User: The target is a DUF4468 domain-containing protein from Mucilaginibacter.

Target sequence: MMKYLYVLILLVFYNSSFAQQINGVEGLQIGKTESEVLSALKIDPSVVIDGSLKTMKFIEKNKDKVFKVIYDPLSPLVKSILDSKLDLDASLNKLYIKKCKDAVSYSIPKYEVYGTTLNNIILTFYKGSLIKILTVDSKGDNNQFLAVFESKYGEGEVNESKSVLDACGNYSLSKSNTWKTGDPDILAINVKHDYCIKEDDQPKQVIENRFVIQYSALYEAMLACAKTGETIR

Starting nanobody, numbered sequentially: QVQLQESGGGLVQAGGSLRLSCVASGRISSFTIMVWFRQAPGKERKFVAAIYEDRTSYAESVKGRFTISRDNAKNTVHLQMNSLKPEDTAVYYCHSFNLDIFPEYWGKGTQVTVSS

Predicted structure:
């Protein structure tokens, strides 16, 4: 009797160590098709906004804030790199996503998930499958979602650092939360930057969060395709 | 999560050479800038060199003497330092910055000491 109880206790502890899975957020799941995801969003496909164009406009609006704060000594190199990827004509010919015929991105204003709202979503598909969920938020619109996500999955692995000097002479603060997803090819991460800029010579504190779930190997394959125009398996 | 580990530091005579290496324990994406910074005692960290794909950038004080390179097969970035001067004495840090989602990682540093 005691021997079998000990074995049962070991089996219970062994089974209870089951690894968590993070493949997405409810109806937005890595690997789902465009139709499956749009159906989960209850969105008529005829009204879906081109995510590549909206991503380009968002990046252009915000490109200098990060690089002035974090990498001002690198500004000429970094601006040259970003400008080559963010050319306004690129929606036609030069955006990495548009150069790869198997890739498409969608901009989704909001999605109800975990009893809260996730805002400002960019979804990227490659070969008909969802490979990246991205949000970028500097207004606190996703703070409740992030709190609920952390309550559900814990903090993950936390990395904090003082980055480079910001425009106000203080070190910018960087914090990333990286979650174990149960799949080594799936990255789940939030990156928070807390930094100061000057507007009209007045200091202004900025807090940005970038929340990402992505299939990293496929995202790299999509990027290689975008550079050559060839589909990579 | 990326972890960065530097190696190759040490003591060298002025005019000598060293080769630093930085190994990443994780996937380096094609959006990642790899950077070398250095910090002399009592001073702030200063930019030394950066590489993004096949593009490089150098601080003025090291141009022509230092070469940054990348070995993608080994997830390794190198800093070849030639014609070393005593003012190159510092702790050298490997740093990564992703242009897409902006996570930053820092190595623990490796000491370089250049004697006169």
């Amino acid at each position: 009797m005691m021997k079998y109880l000990y074995v049962l206790i070991l089996l219970v502890f062994y089974n209870s160590s089951f690894a968590q899975q993070i493949n997405g957020v409810e109806g937005l799941q890595i690997g789902k098709t465009e139709s499956e995801v749009l159906s989960a969003l209850k969105i008529d496909p005829s009204v879906v906004i081109d995510g590549s164009l909206k991503t380009m406009k968002f990046i252009e609006k915000n490109k200098d804030k990060v690089f002035k704060v974090i990498y001002d000594p690198l500004s000429p190199l970094v601006k040259s790199i970003l400008d080559s990827k963010l050319d306004l004509d690129a929606s036609l010919n030069k955006l990495y996503i548009k150069k790869c015929k198997d890739a498409v991105s969608y901009s989704i204003p909001k999605y109800e998930v975990y009893g809260t709202t996730l805002n400002n979503i960019i979804l990227t598909f490659y070969k008909g499958s969802l490979i990246k969920i991205l949000t970028v938020d500097s207004k606190g619109d996703n703070n409740q979602f992030l709190a609920v996500f952390e309550s559900k999955y814990g903090e993950g692995e936390v990395n904090e650092s003082k980055s480079v000097l910001d425009a106000c002479g203080n070190y910018s603060l960087s914090k990333s939360n990286t979650w174990k997803t149960g799949d080594p090819d799936i990255l789940a991460i939030n990156v928070k930057h807390d930094y100061c800029i000057k507007e009209d010579d007045q200091p202004k504190q900025v807090i940005e969060n970038r929340f990402v779930i992505q299939y990293s190997a496929l995202y790299e394959a999509m990027l290689a395709c975008a550079k050559t125009g060839e589909t990579i398996r | 999560q990326v972890q960065l580990q530097e190696s190759g530091g040490g003591l060298v005579q002025a005019g000598g050479s060293l080769r630093l290496s930085c190994v990443a324990s994780g996937r380096i994406s094609s959006f990642t800038i790899m950077v070398w910074f250095r910090q002399a005692p009592g001073k702030e960290r200063k930019f030394v060199a950066a590489i993004y794909e096949d593009r490089t950038s150098y601080a003025e004080s090291v141009k022509g003497r230092f070469t940054i390179s990348r070995d993608n097969a080994k997830n390794t970035v190198h800093l070849q330092m030639n014609s070393l001067k005593p003012e190159d004495t510092a702790v050298y840090y490997c740093h990564s910055f992703n242009l897409d989602i902006f996570p930053e990682y820092w190595g623990k540093g490796t000491q370089v000491t250049v004697s006169s």

Expert: All structures and binding effects here are computed, with none measured.

User: What does F102V/E104T do in the first trial?

Expert: It is predicted to destabilize the complex severely. Originally, Phe102 in CDR3 rests against target Arg210 and makes a backbone hydrogen bond to His193, while binder Glu104 hydrogen-bonds to target Asn159 and Ser163. The mutant cannot be placed reliably, so its contacts are unknown.

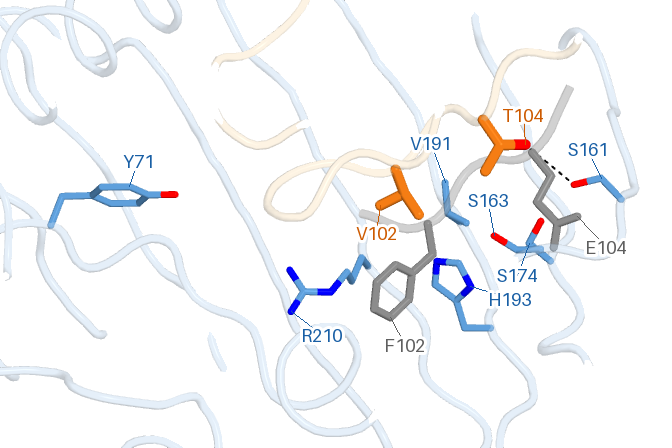
F102V/E104T near target His193 and Arg210, with old side chains gray, new ones orange and target residues blue. These views use one predicted model apiece and draw its polar contacts as dashes; the text follows the consensus of the predictions, so the two can differ.

User: And S57R/I101V?

Expert: The modelled interaction gets weaker. Ser57 in CDR2 has no consistent partner, while binder Ile101 lies against target Val212. Shortening it may cost hydrophobic contact, but the mutant's placement is uncertain and the mutations are not separated.

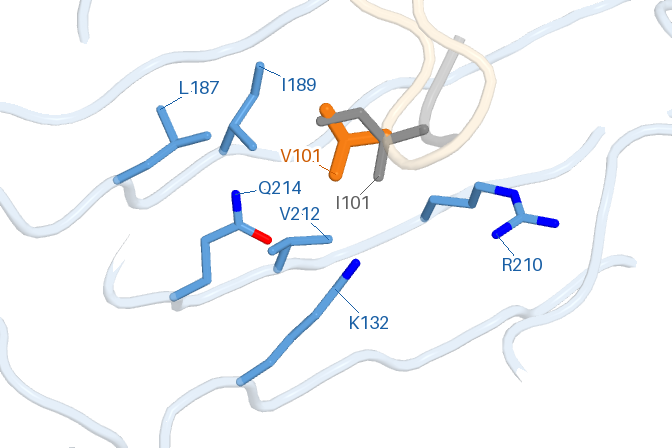
I101V near target Ile189 and Val212.

User: How does Y105I fare?

Expert: It is far inferior by the score. Tyr105 in CDR3 only grazes target Asn159 and Ile189, and no dependable arrangement emerges with isoleucine. Such light contacts do not explain the loss.

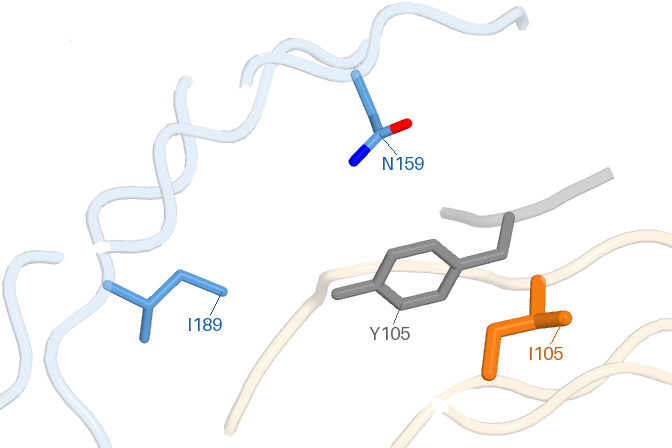
Y105I near target Asn159 and Ile189.

User: What about R27S/L99F?

Expert: The modelled interaction gets much weaker. Arg27 in CDR1 brushes target Ser216, Ala217 and Glu220, and Leu99 in CDR3 brushes target Val78 and Leu82. The mutant's position is unresolved, leaving the cause unclear.

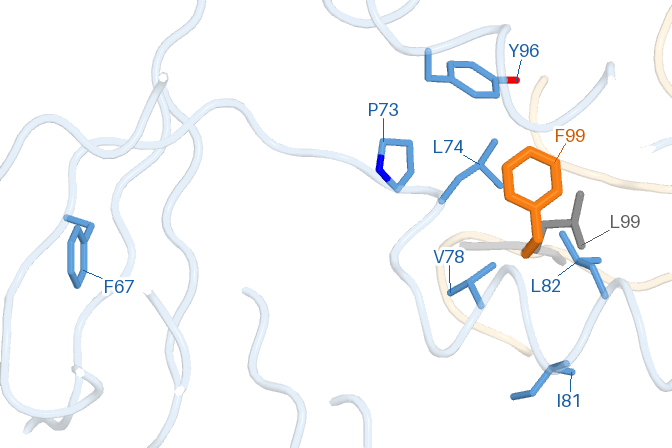
L99F near target Val78 and Leu82.

User: What happens with F102R/P103V?

Expert: The pair is predicted to stabilize the complex greatly and becomes the current lead. Binder Arg102 keeps phenylalanine's contacts with target His193 and Arg210, reaches Val78 and forms a salt bridge with Glu208, though it brings a positive charge near Arg210. Binder Val103 covers target Ile189 and Val191 as proline did, and framework Glu44 gains contact with target Leu165. The salt bridge or a freer backbone could contribute, but neither mutation is tested alone.

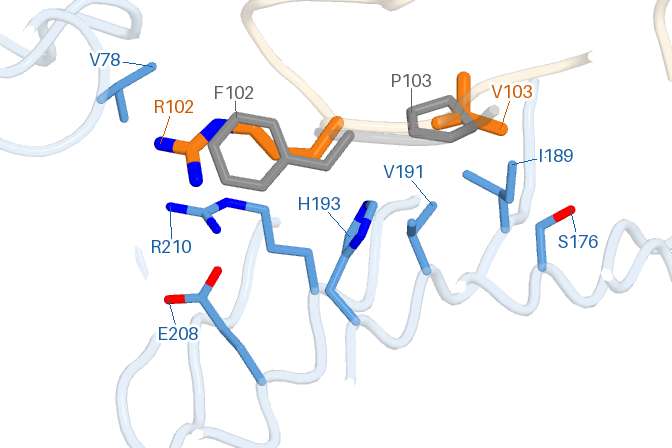
F102R/P103V near target Val191, Glu208 and Arg210.

User: And A50L/S57R?

Expert: The score is about level, so the current lead stays. In CDR2, both original residues only skim the target. Both replacements press against target Leu88, and Arg57 adds a salt bridge and a hydrogen bond with target Asp87. Binder Glu44 loses target Leu165, however, and the additions bring no net gain.

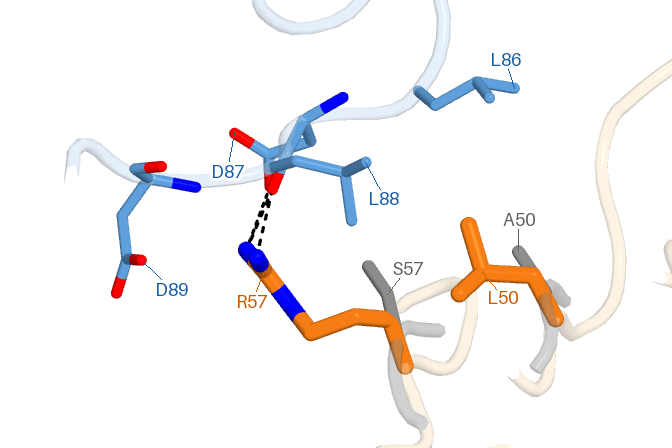
A50L/S57R near target Asp87 and Leu88.

User: What does L99I do?

Expert: Predicted stability hardly changes. The binder shifts, and Ile99 meets target Val78 where leucine met Leu74 and Leu82, apparently an even trade of hydrophobic contacts.

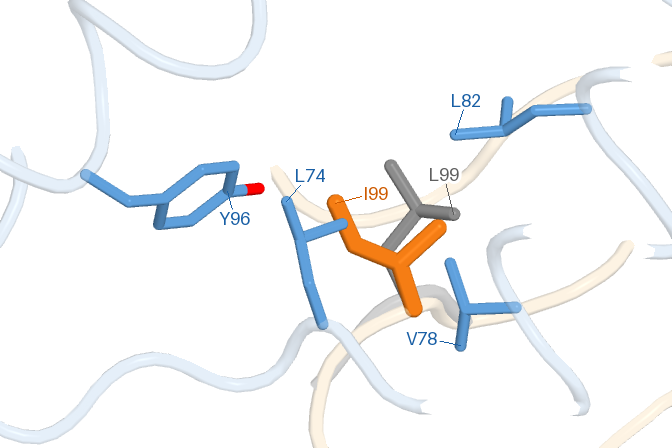
L99I near target Leu74, Val78 and Leu82.

User: How about F31L?

Expert: The modelled interaction gets stronger, and the mutation joins the current lead. Phe31 in CDR1 touches target Pro73, Ile97 and Leu223, whereas leucine retains only Leu223. Nearby, binder Ser29 gains a hydrogen bond to target Glu220. Removing the ring may let the loop settle more comfortably.

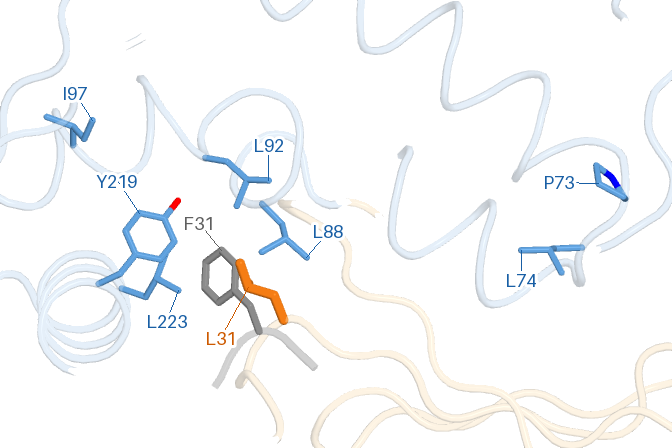
F31L near target Pro73, Ile97 and Leu223.

User: And L31M at that position?

Expert: It roughly ties by the score, so leucine stays. Methionine keeps target Leu223 and adds Pro73 and Leu74. Either nonaromatic hydrophobic side chain seems to suit this spot.

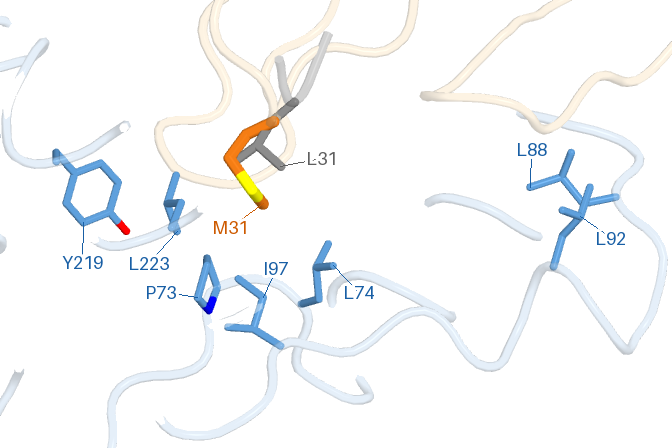
L31M near target Pro73, Leu74 and Leu223.

User: What comes of L99Y?

Expert: The modelled interaction is essentially unchanged. Tyrosine exchanges leucine's contact with target Leu82 for Pro73, Leu74 and Val78. Binder Ile33 picks up target Leu82, and binder Asp100 meets target Tyr71. The patch seems to accommodate a ring without rewarding it.

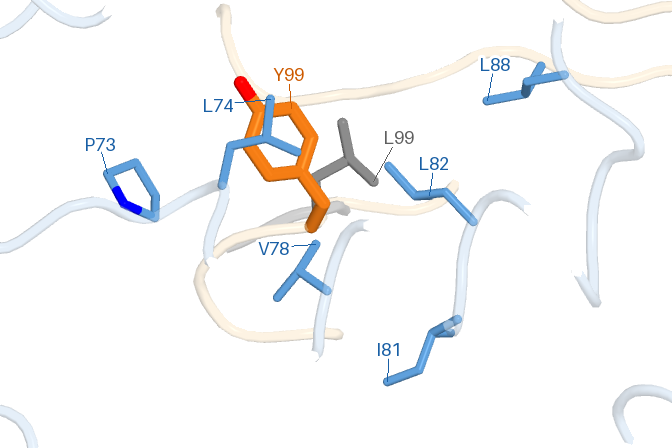
L99Y near target Pro73, Leu74 and Val78.

User: What about S29G/R102P?

Expert: Together they are predicted to destabilize the complex. Binder Gly29 lacks the hydroxyl of serine and loses the hydrogen bond to target Glu220. Binder Pro102 keeps the backbone bond to target His193 and contact with Arg210, but binder Val103 and Glu104 lose target Val191 and Ser174, respectively. Either the missing bond or a stiffened CDR3 could be responsible.

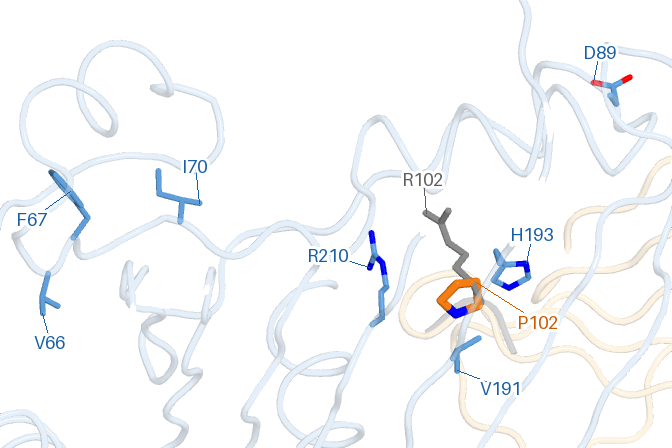
R102P near target Val191, His193 and Arg210.

User: Does Y52F change anything?

Expert: By the score, very little. Tyr52 in CDR2 has no persistent contact, and phenylalanine merely grazes target Leu86, so the hydroxyl appears dispensable in this design.

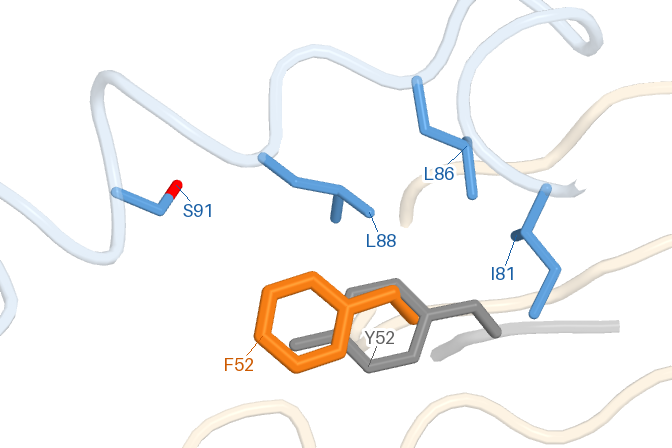
Y52F near target Leu86 and Leu88.

User: And R102K?

Expert: Predicted stability stays about the same, and arginine is retained. Lysine preserves the backbone bond to target His193 and the contact with Arg210, and adds Val78, while binder Ile33 gains target Leu86. Neither residue bridges to target Glu208 in this comparison, so a long side chain may matter more than that salt bridge.

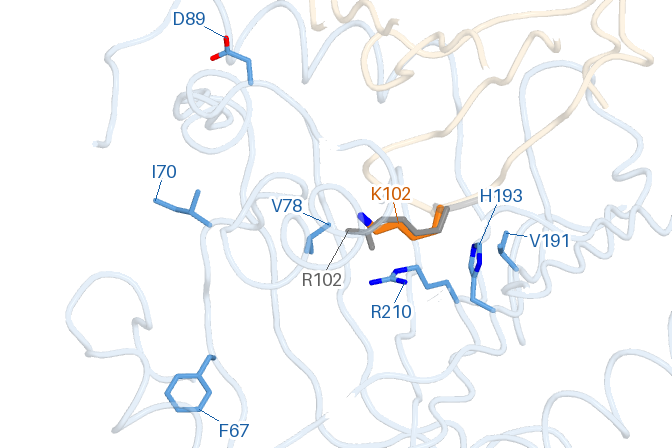
R102K near target Val78, His193 and Arg210.

User: How does L99F/D100Y fare?

Expert: The modelled interaction is about as strong as before, so neither is kept. Binder Phe99 adds target Val78 and Leu95 to Leu82. Binder Asp100 has a salt bridge with target Lys132 and a hydrogen bond to Tyr219. Tyrosine instead lies against both, plus target Leu74, Val78 and Leu134, and its backbone bonds to Arg210. Broader packing may offset the lost polar bonds.

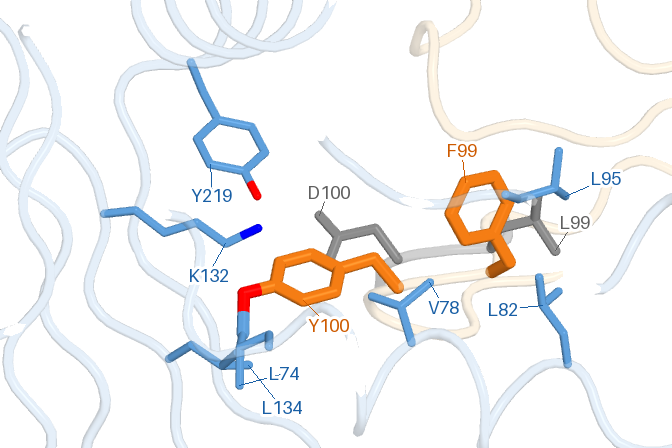
L99F/D100Y near target Val78, Lys132 and Tyr219.

User: What does R55A/H95I do?

Expert: It is superior by the score, and both mutations enter the current lead. Neither Arg55 in CDR2 nor His95 at the base of CDR3 has a steady partner. Ala55 just brushes target Leu86 and Asp87, and Ile95 brushes target Leu77. The binder repositions, bringing its Leu31 onto target Leu95 and its Ile33 onto target Ile81 and Leu86. The benefit therefore looks indirect, and cannot be assigned to either mutation.

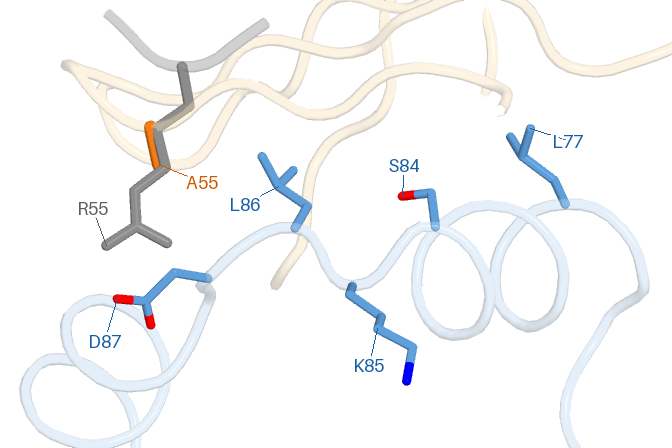
R55A near target Leu86 and Asp87.

User: And S57W/Y105W?

Expert: The pair is predicted to destabilize the complex. Binder Ser57 now hydrogen-bonds to target Ser84 and nestles against Leu86, whereas tryptophan only skims Lys85. Binder Trp105 keeps tyrosine's contact with target Asn159. Framework Gln1 and Phe47 gain contacts, but binder Ile33 loses target Leu86 and Leu88. Bulk at 57 may disturb this fit, though Trp105 could share the blame.

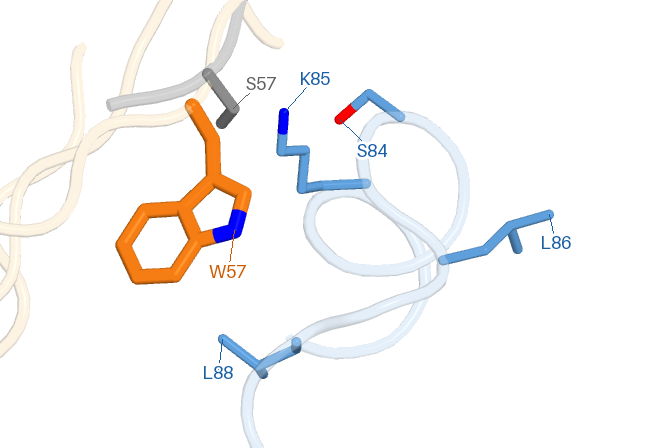
S57W near target Ser84, Lys85 and Leu86.

User: Which design is best overall?

Expert: The one carrying F31L/R55A/H95I/F102R/P103V. It is far superior to the start by the score, and its interface is predicted with confidence.

Final sequence: QVQLQESGGGLVQAGGSLRLSCVASGRISSLTIMVWFRQAPGKERKFVAAIYEDATSYAESVKGRFTISRDNAKNTVHLQMNSLKPEDTAVYYCISFNLDIRVEYWGKGTQVTVSS

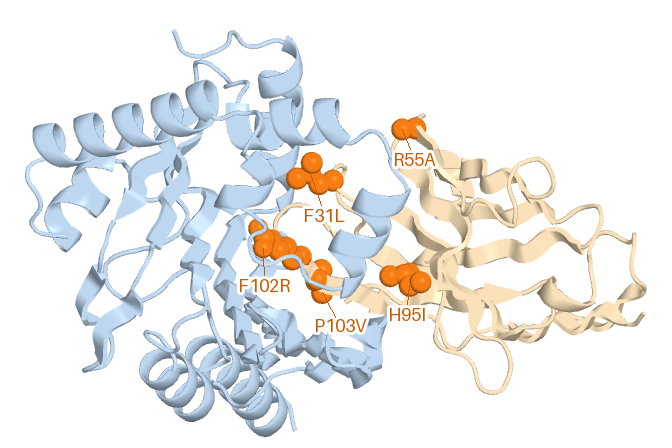
The final complex, with the target pale blue, the binder pale orange and changed side chains as orange spheres.

User: What does this target want from a binder?

Expert: The predictions favor a CDR3 that mixes hydrophobic packing with polar bonds. Binder Ile101 and Val103 cover target Ile189, Val191 and Val212, while binder Asp100 engages target Lys132 and Tyr219, and binder Glu104 bonds to target Ser163. Position 102 suits arginine or lysine, with its backbone bonded to target His193. Position 99 accepts several hydrophobic residues.

In CDR1, they favor serines at 29 and 30 bonding to target Glu220, leucine or methionine at 31 against target Leu223, and Ile33 against target Ile81, Leu86 and Leu88. Binder Ala55 and Ile95 are favored as a pair, with Ser57 bonding to target Ser84. Framework Phe37, Arg45 and Trp106 extend the interface along target residues 161 to 164.

The clearest change to avoid is isoleucine in place of binder Tyr105. The pairs F102V/E104T, S57R/I101V, R27S/L99F, S29G/R102P and S57W/Y105W are also disfavored, although their individual mutations remain unresolved. Extra contacts alone often leave predicted binding unchanged.